A lone phenylalanine sits on a strand of this binding site, among valines and beside a helical stretch rich in charged side chains. The target is a stress-response A/B barrel domain-containing protein from Fusarium, and the starting design is a helical minibinder of 78 residues.

Target sequence: MANRIHRITMFKMPSKDDQAVLLEQYNKLSANQQKDGKPYILSMVVGAADEDARSQGYHFVSKTEFASMEDMKYYDDECKAHNDLKTAVKTLGVQGVLTIYFKPQAIGGVDNA

Starting binder: QSVVEQFVESLNQFARVMREEEETEDPEEKERLEEEMRRLRRRIRSLAEEMSPEEVLRKLEDVSRANGGSGLLIQFLI

Structure prediction before any mutation:
Amino acid sequence: MANRIHRITMFKMPSKDDQAVLLEQYNKLSANQQKDGKPYILSMVVGAADEDARSQGYHFVSKTEFASMEDMKYYDDECKAHNDLKTAVKTLGVQGVLTIYFKPQAIGGVDNA
Amino acid sequence: QSVVEQFVESLNQFARVMREEEETEDPEEKERLEEEMRRLRRRIRSLAEEMSPEEVLRKLEDVSRANGGSGLLIQFLI
Repeated sequence: MANRIHRITMFKMPSKDDQAVLLEQYNKLSANQQKDGKPYILSMVVGAADEDARSQGYHFVSKTEFASMEDMKYYDDECKAHNDLKTAVKTLGVQGVLTIYFKPQAIGGVDNA
Repeated sequence: QSVVEQFVESLNQFARVMREEEETEDPEEKERLEEEMRRLRRRIRSLAEEMSPEEVLRKLEDVSRANGGSGLLIQFLI
């Protein structure tokens, strides 16, 4: 729990129709993700970015959390549900992707106090 | 054969298998091709660990462009 790997993937994707398709693909990912027959992605929050100049052309974000680097590498390389999402993205107008991951170094907020 | 050459060769193999999987309608053949893509992803990631991040990205960009645009690059960034 405390030592989760957090991952953010952001998409430059101007078409709102494509963003809606991507959202549905993330819903399918959430429903189908499994490792050894069990769900393994501990948290998934996904959405279209609200309009803001600071977004710098990014239109869509997913945030996932994993129990370990091993699980994140499985997500990268082995997860069929994630591969299905990658396949679906091939038909969408993606102009750029940013992926970062990290372990929390500070945790806060009223819900975590 | 250098790590970089193996990395580029594996990426080109992945691009070929990905195109073949897209064109195949037989479910059993699609599953075989998907399994091959998973094997290639493992190899590509393993080779990338022996390269600098900048070199990995540059080769991904080069091979993706040589294979018809940014599709391969995007597949490995997601």

All structures and binding effects here are model predictions, not experimental findings. Each step makes swaps in the template, the best design so far. Swapped residues always belong to the binder, and the partners they touch belong to the target.

Q: Step 1 is R41H+I78D. R41, on the binder's second helix, touches target D77 and N83, while the terminal I78 nestles against F11, K86, V89 and V97. Is predicted affinity better?

A: No, poorer. H41 hydrogen-bonds to D76 and D77. D78 bonds to H82 but leaves both valines, and a charge probably suits this greasy pocket badly.

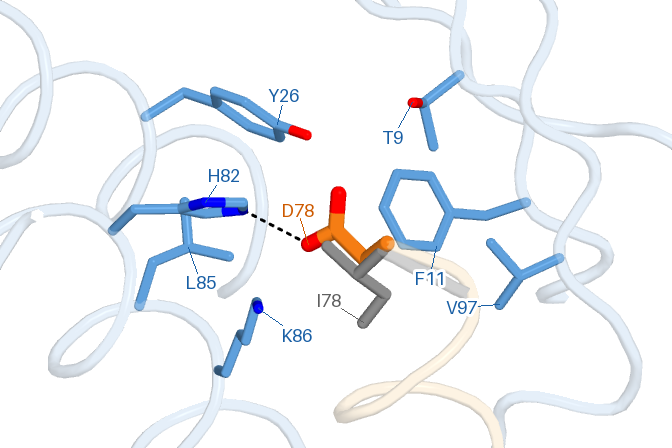
I78D near target F11, H82 and V97, with the old side chain gray, the new one orange and target residues blue. Each close-up shows one of several predicted models, with close polar atoms joined by dashes; some don't hold up in repeat predictions, and the text doesn't count them.

Q: Step 2 is L77A+I78V. L77, on the binder's fourth helix, rests on V97 and bonds to T99 through its backbone; I78 occupies the F11 pocket. Is affinity expected to increase?

A: No, a decrease is expected. A77 keeps its partners, while V78 loses V89 and gains a backbone bond to H82. Trimming both neighbors may leave too little nonpolar surface.

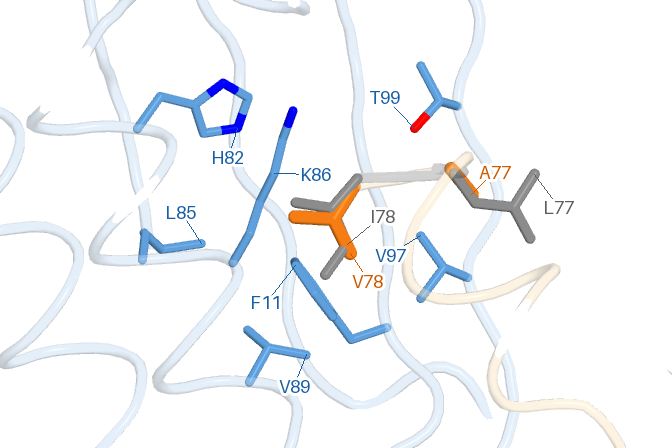
L77A+I78V near target F11, V89, V97 and T99.

Q: Step 3 is M18D+Q75M. M18, on the first helix, touches K90, and Q75, on the fourth, lies against K86 and K90. What is the predicted binding outcome?

A: An improvement, and this becomes the template. D18 forms a salt bridge with K90, and M75 lies along both lysines, whose hydrocarbon stems suit methionine. Either swap could be responsible.

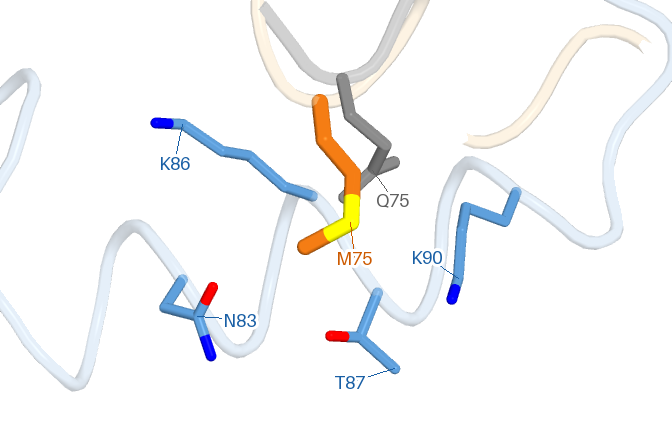
Q75M near target K86 and K90.

Q: Step 4 is R42Y+G71A. R42 forms a salt bridge with target E78, and G71 grazes K90. What is the modelled effect on binding?

A: Decline. A71 still just grazes K90, and Y42 only brushes D77. Losing arginine's charge is the likely cost, even though binder R38 picks up a bridge to E78.

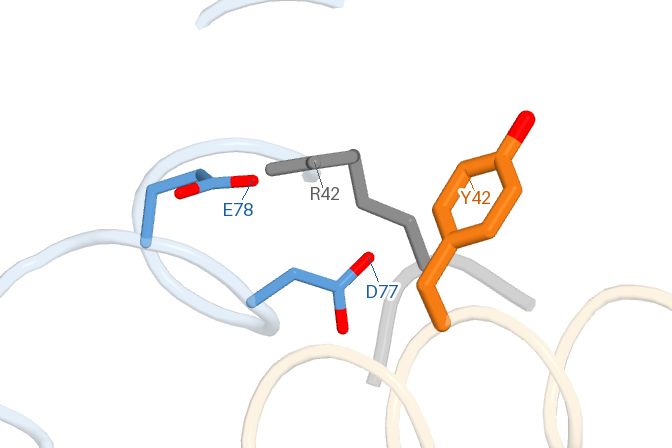
R42Y near target D77 and E78.

Q: Step 5 is E34D+R42Y. In the template, E34 pairs with target K80 and R42 with E78. Is binding predicted to be tighter or looser?

A: Much looser. Neither new residue holds a steady contact. Aspartate may be too short to reach K80, compounding the loss at E78.

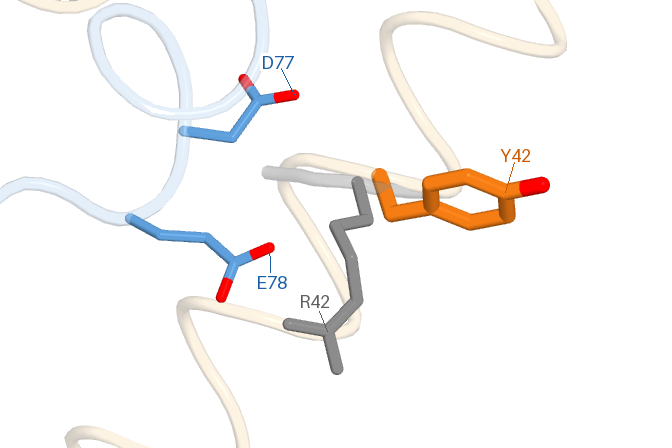
R42Y beside target D77 and E78.

Q: Step 6 is R42A+I78V, replacing the partner of target E78 and the occupant of the F11 pocket. Does this give better predicted affinity?

A: No, poorer. A42 makes no lasting contact, V78 again trades V89 for H82, and binder R38 and R41 lose contacts too. The acidic patch seems to need a positive partner at 42.

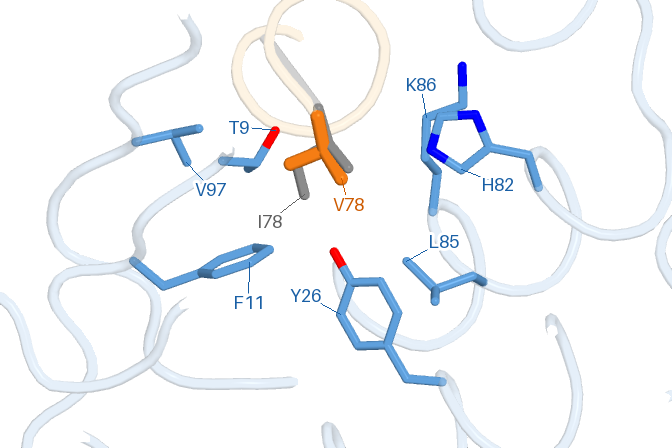
I78V near target F11, H82 and V97.

Q: Step 7 is R45Y+I78V. R45 makes salt bridges with target D76 and D77, though it lies near the like-charged K86; I78 touches F11 and the valines. Should we expect higher affinity?

A: No, lower is expected. V78 behaves as before. Y45 rests on both aspartates and hydrogen-bonds to K86, which probably cannot replace the salt bridges.

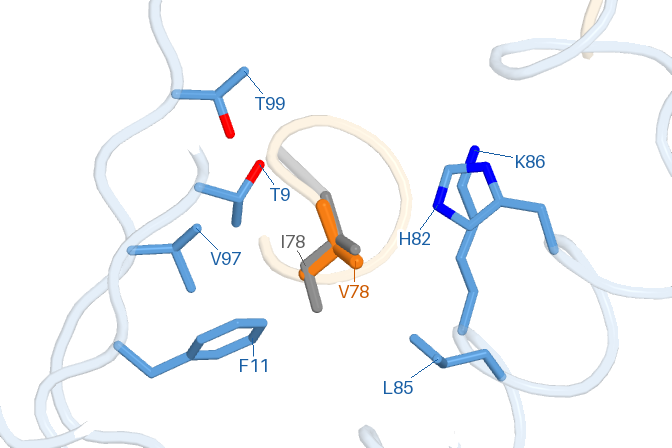
I78V near target F11, K86 and V97.

Q: Step 8 is M37L+R42Y. M37 skims target N83, and R42 pairs with E78. What binding outcome is computed?

A: A large reduction. L37 loses touch and Y42 merely brushes D77. The missing salt bridge is again a suspect, but the contacts do not explain why the drop exceeds that of step 4.

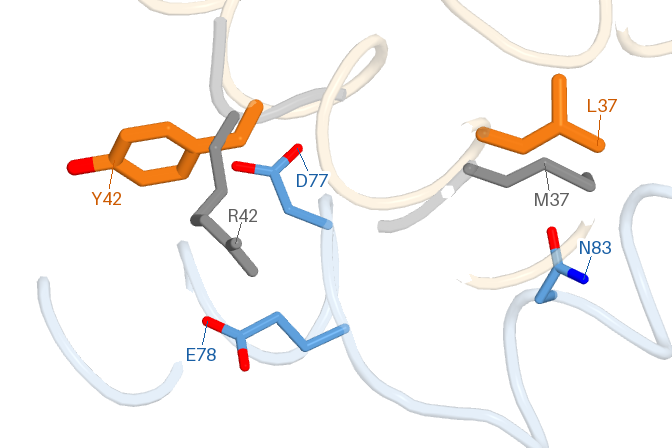
M37L+R42Y near target D77, E78 and N83.

Q: Step 9 is R45Y+I78L, changing the arginine that bridges D76 and D77 and the isoleucine beside F11. What verdict describes the predicted consequence?

A: Decline, and a steep one. Y45 lacks the salt bridges and now the K86 bond too, while L78 gains L85 but loses V97. Since step 7 shares R45Y and falls less, leucine seems a poorer fit than valine.

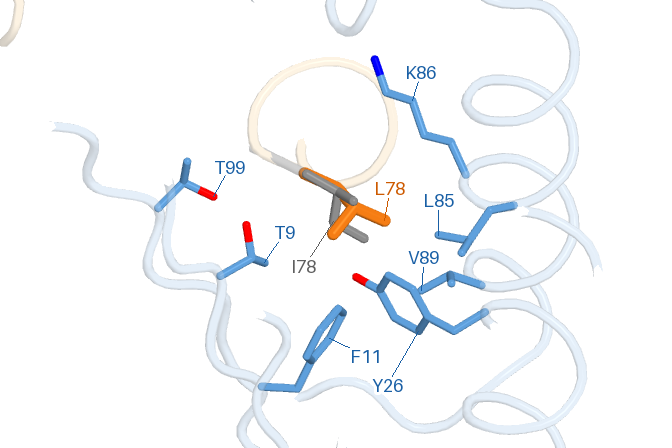
I78L near target F11, L85 and V89.

Q: Step 10 is R41K+R45A. R41 hydrogen-bonds to D77 and N83, and R45 bridges D76 and D77. Tighter or looser in the model?

A: Far looser. K41 bonds to the D76 backbone but remains near K86, and A45 has no steady partner. Lysine at 41 apparently cannot make up for the lost bridges.

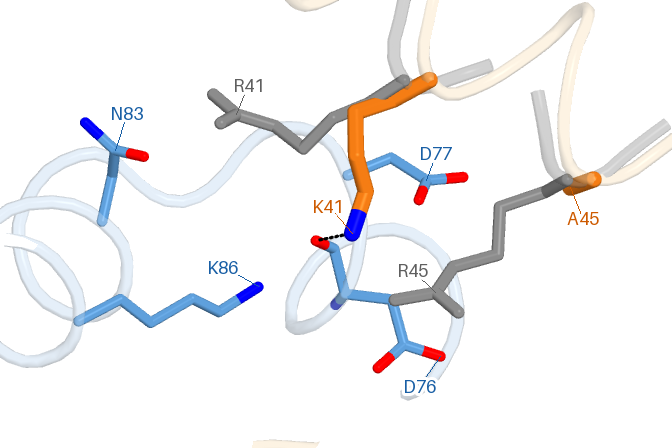
R41K+R45A near target D76, D77, N83 and K86.

Q: Step 11 is R45P+L77F. R45 holds the aspartate pair, and L77 leans on V97. Does predicted affinity beat the template's?

A: No, it is much poorer. F77 keeps the same partners, but P45 scarcely reaches target D77. Proline removes the charge and may also distort the helix, as binder R38 and R41 lose contacts.

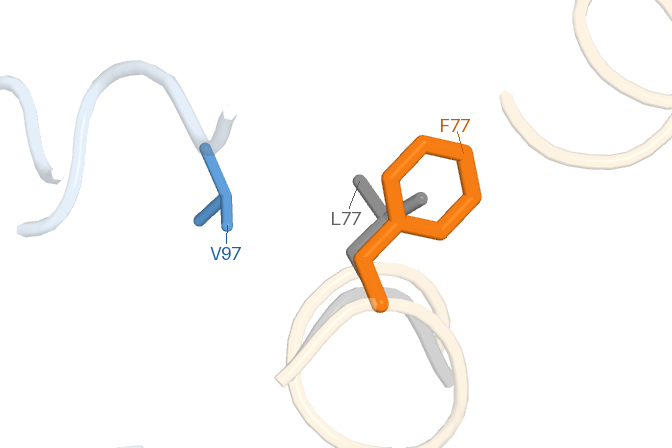
L77F beside target V97.

Q: Step 12 is R41S+I78V. R41 bonds to D77 and N83 while sitting near the positive K86, and I78 fills the F11 pocket. Is an increase in affinity expected?

A: Yes, a large one, and this is the new template. S41 hydrogen-bonds to D77, V78 adds its backbone bond to H82, and binder R38 bridges to E78. Serine plausibly relieves crowding and repulsion near K86. I78V also appears in losing steps, so it is no guarantee of a gain.

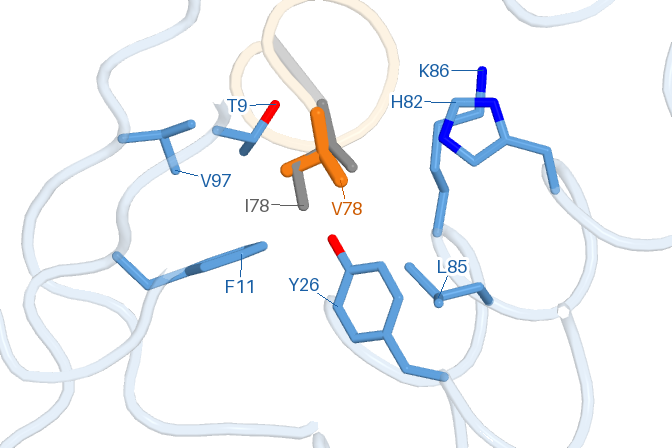
I78V among target F11, H82, K86 and V97.

Q: Step 13 is E22R+E49D. E22 forms a salt bridge with K90, and E49 is at the edge of contact with K73. What happens to predicted binding?

A: No meaningful shift, so the template stays. R22 hydrogen-bonds to T87 and D49 loses touch. These outlying contacts seem dispensable, perhaps because binder D18 already serves K90.

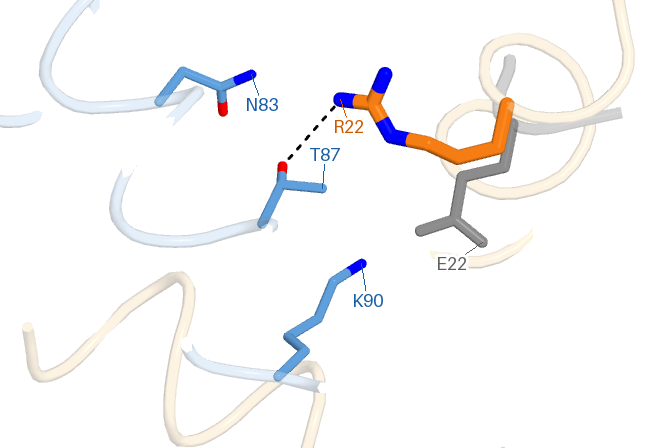
E22R near target T87 and K90.

Q: Step 14 is N12H+S41R. N12 has no steady target contact, and S41 bonds to D77. What does the model predict for binding?

A: Decline. H12 stays out of contact, while R41 regains N83 but also its closeness to K86. This supports the inference that serine contributes to the gain in step 12.

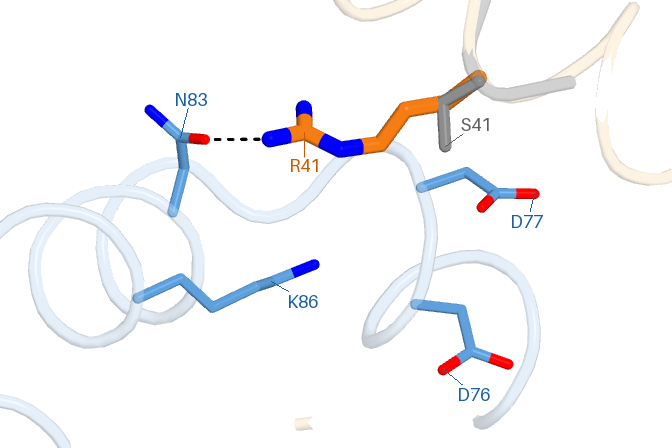
S41R near target D77, N83 and K86.

Q: Step 15 is R38Q+R45V. R38 pairs with target E78, and R45 with D76 and D77. Is modelled binding tighter or looser?

A: Much looser. Neither replacement keeps a steady contact, and binder S41 and R42 let go of D77. Removing both charges probably unseats the helix from the acidic patch.

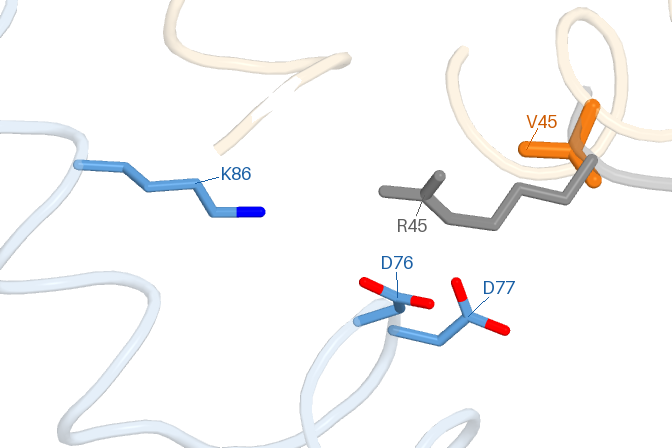
R45V near target D76, D77 and K86.

Q: Step 16 is R38N+M75W+L77M. R38 bridges to E78, M75 lies along K86 and K90, and L77 rests on V97. Is the computed affinity better?

A: Yes, better, and all three swaps enter the template. N38 touches E78 and hydrogen-bonds to N83, W75 spreads over N83, K86, T87 and K90, and M77 keeps leucine's partners. The broad ring is an appealing explanation, but no swap is tested alone.

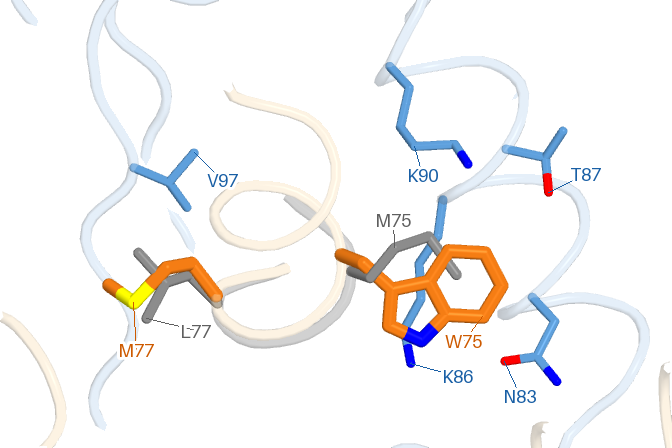
M75W+L77M near target N83, K86, T87, K90 and V97.

Q: Step 17 is N38V+S41G+E49L. N38 bonds to N83, S41 bonds to D77, and E49 grazes K73. Is affinity expected to rise?

A: No, a large decrease is expected. V38 still touches E78, but both hydrogen bonds vanish, L49 has no partner, and binder W75 loses N83 and K90. Smallness alone may not suffice at 41, where glycine could also weaken the helix.

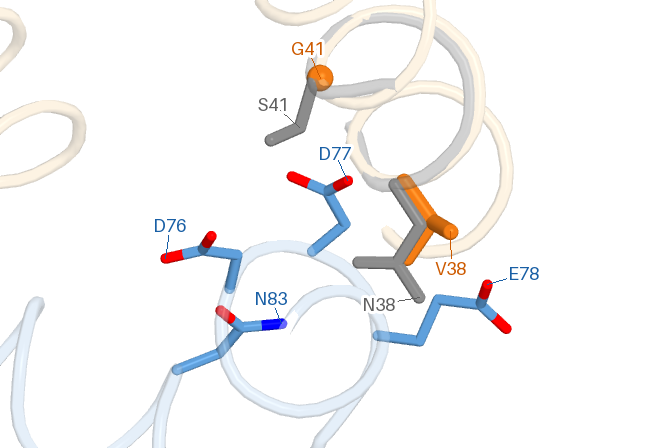
N38V+S41G near target D77, E78 and N83.

Q: Step 18 is R42Y+W75K. R42 touches D77 and pairs with E78, while W75 covers the surface from N83 to K90. What is the predicted result for binding?

A: A large reduction. Y42 retains only D77. K75 bonds to K86 and T87 but brings positive charge close to K90. Repulsion, lost coverage and the missing salt bridge may all contribute.

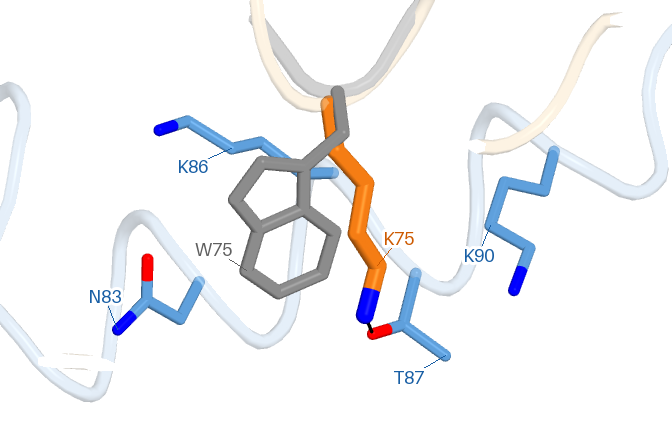
W75K near target K86, T87 and K90.

Q: Step 19 is R45L+I74N. R45 bridges the aspartates, and I74, on the fourth helix, sits against V89, K90 and V94. Which word sums up the modelled change in binding?

A: Decline, by a wide margin. L45 only skims D76 and D77, and N74 keeps just V94. Each swap seems mismatched, with a greasy side chain facing acids and a polar one facing valines.

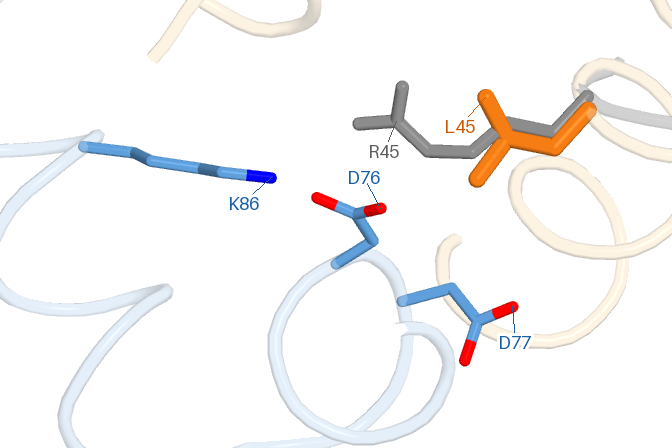
R45L near target D76, D77 and K86.

The best design comes from step 16 and carries M18D+R38N+R41S+Q75W+L77M+I78V. It is predicted to bind far better than the start, with a confidently modelled interface.

Final binder: QSVVEQFVESLNQFARVDREEEETEDPEEKERLEEEMNRLSRRIRSLAEEMSPEEVLRKLEDVSRANGGSGLLIWFMV

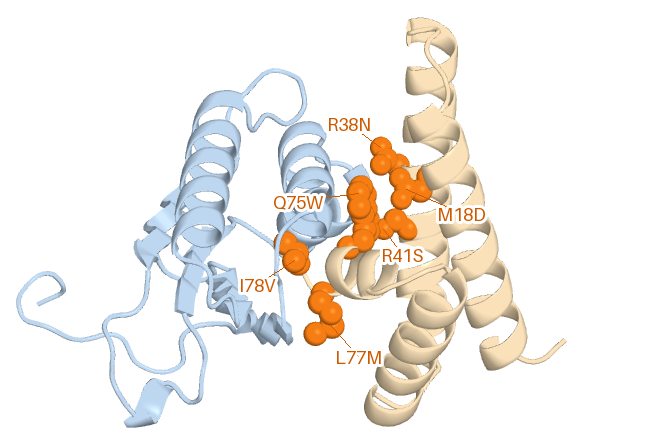
The final complex, with the target pale blue, the binder pale orange and side chains that differ from the start as orange spheres.

Against the target's acidic D76, D77 and E78, the predictions favor arginines at binder positions 42 and 45. Every step replacing either one loses, though always alongside another swap. Nearby, they favor neutral hydrogen-bonders, with serine at 41 for D77 and asparagine at 38 for N83.

On the rest of the site, they favor nonpolar binder side chains: isoleucine at 74 against V89 and V94, tryptophan at 75 across K86 and K90, methionine at 77 on V97, and valine at 78 beside F11. Backbone bonds from 77 and 78 reach target T99, R7 and H82, and aspartate at 18 complements K90. The models suggest avoiding positive charge at 41 or 75, polar side chains at 74 or 78, and proline or glycine in the second helix.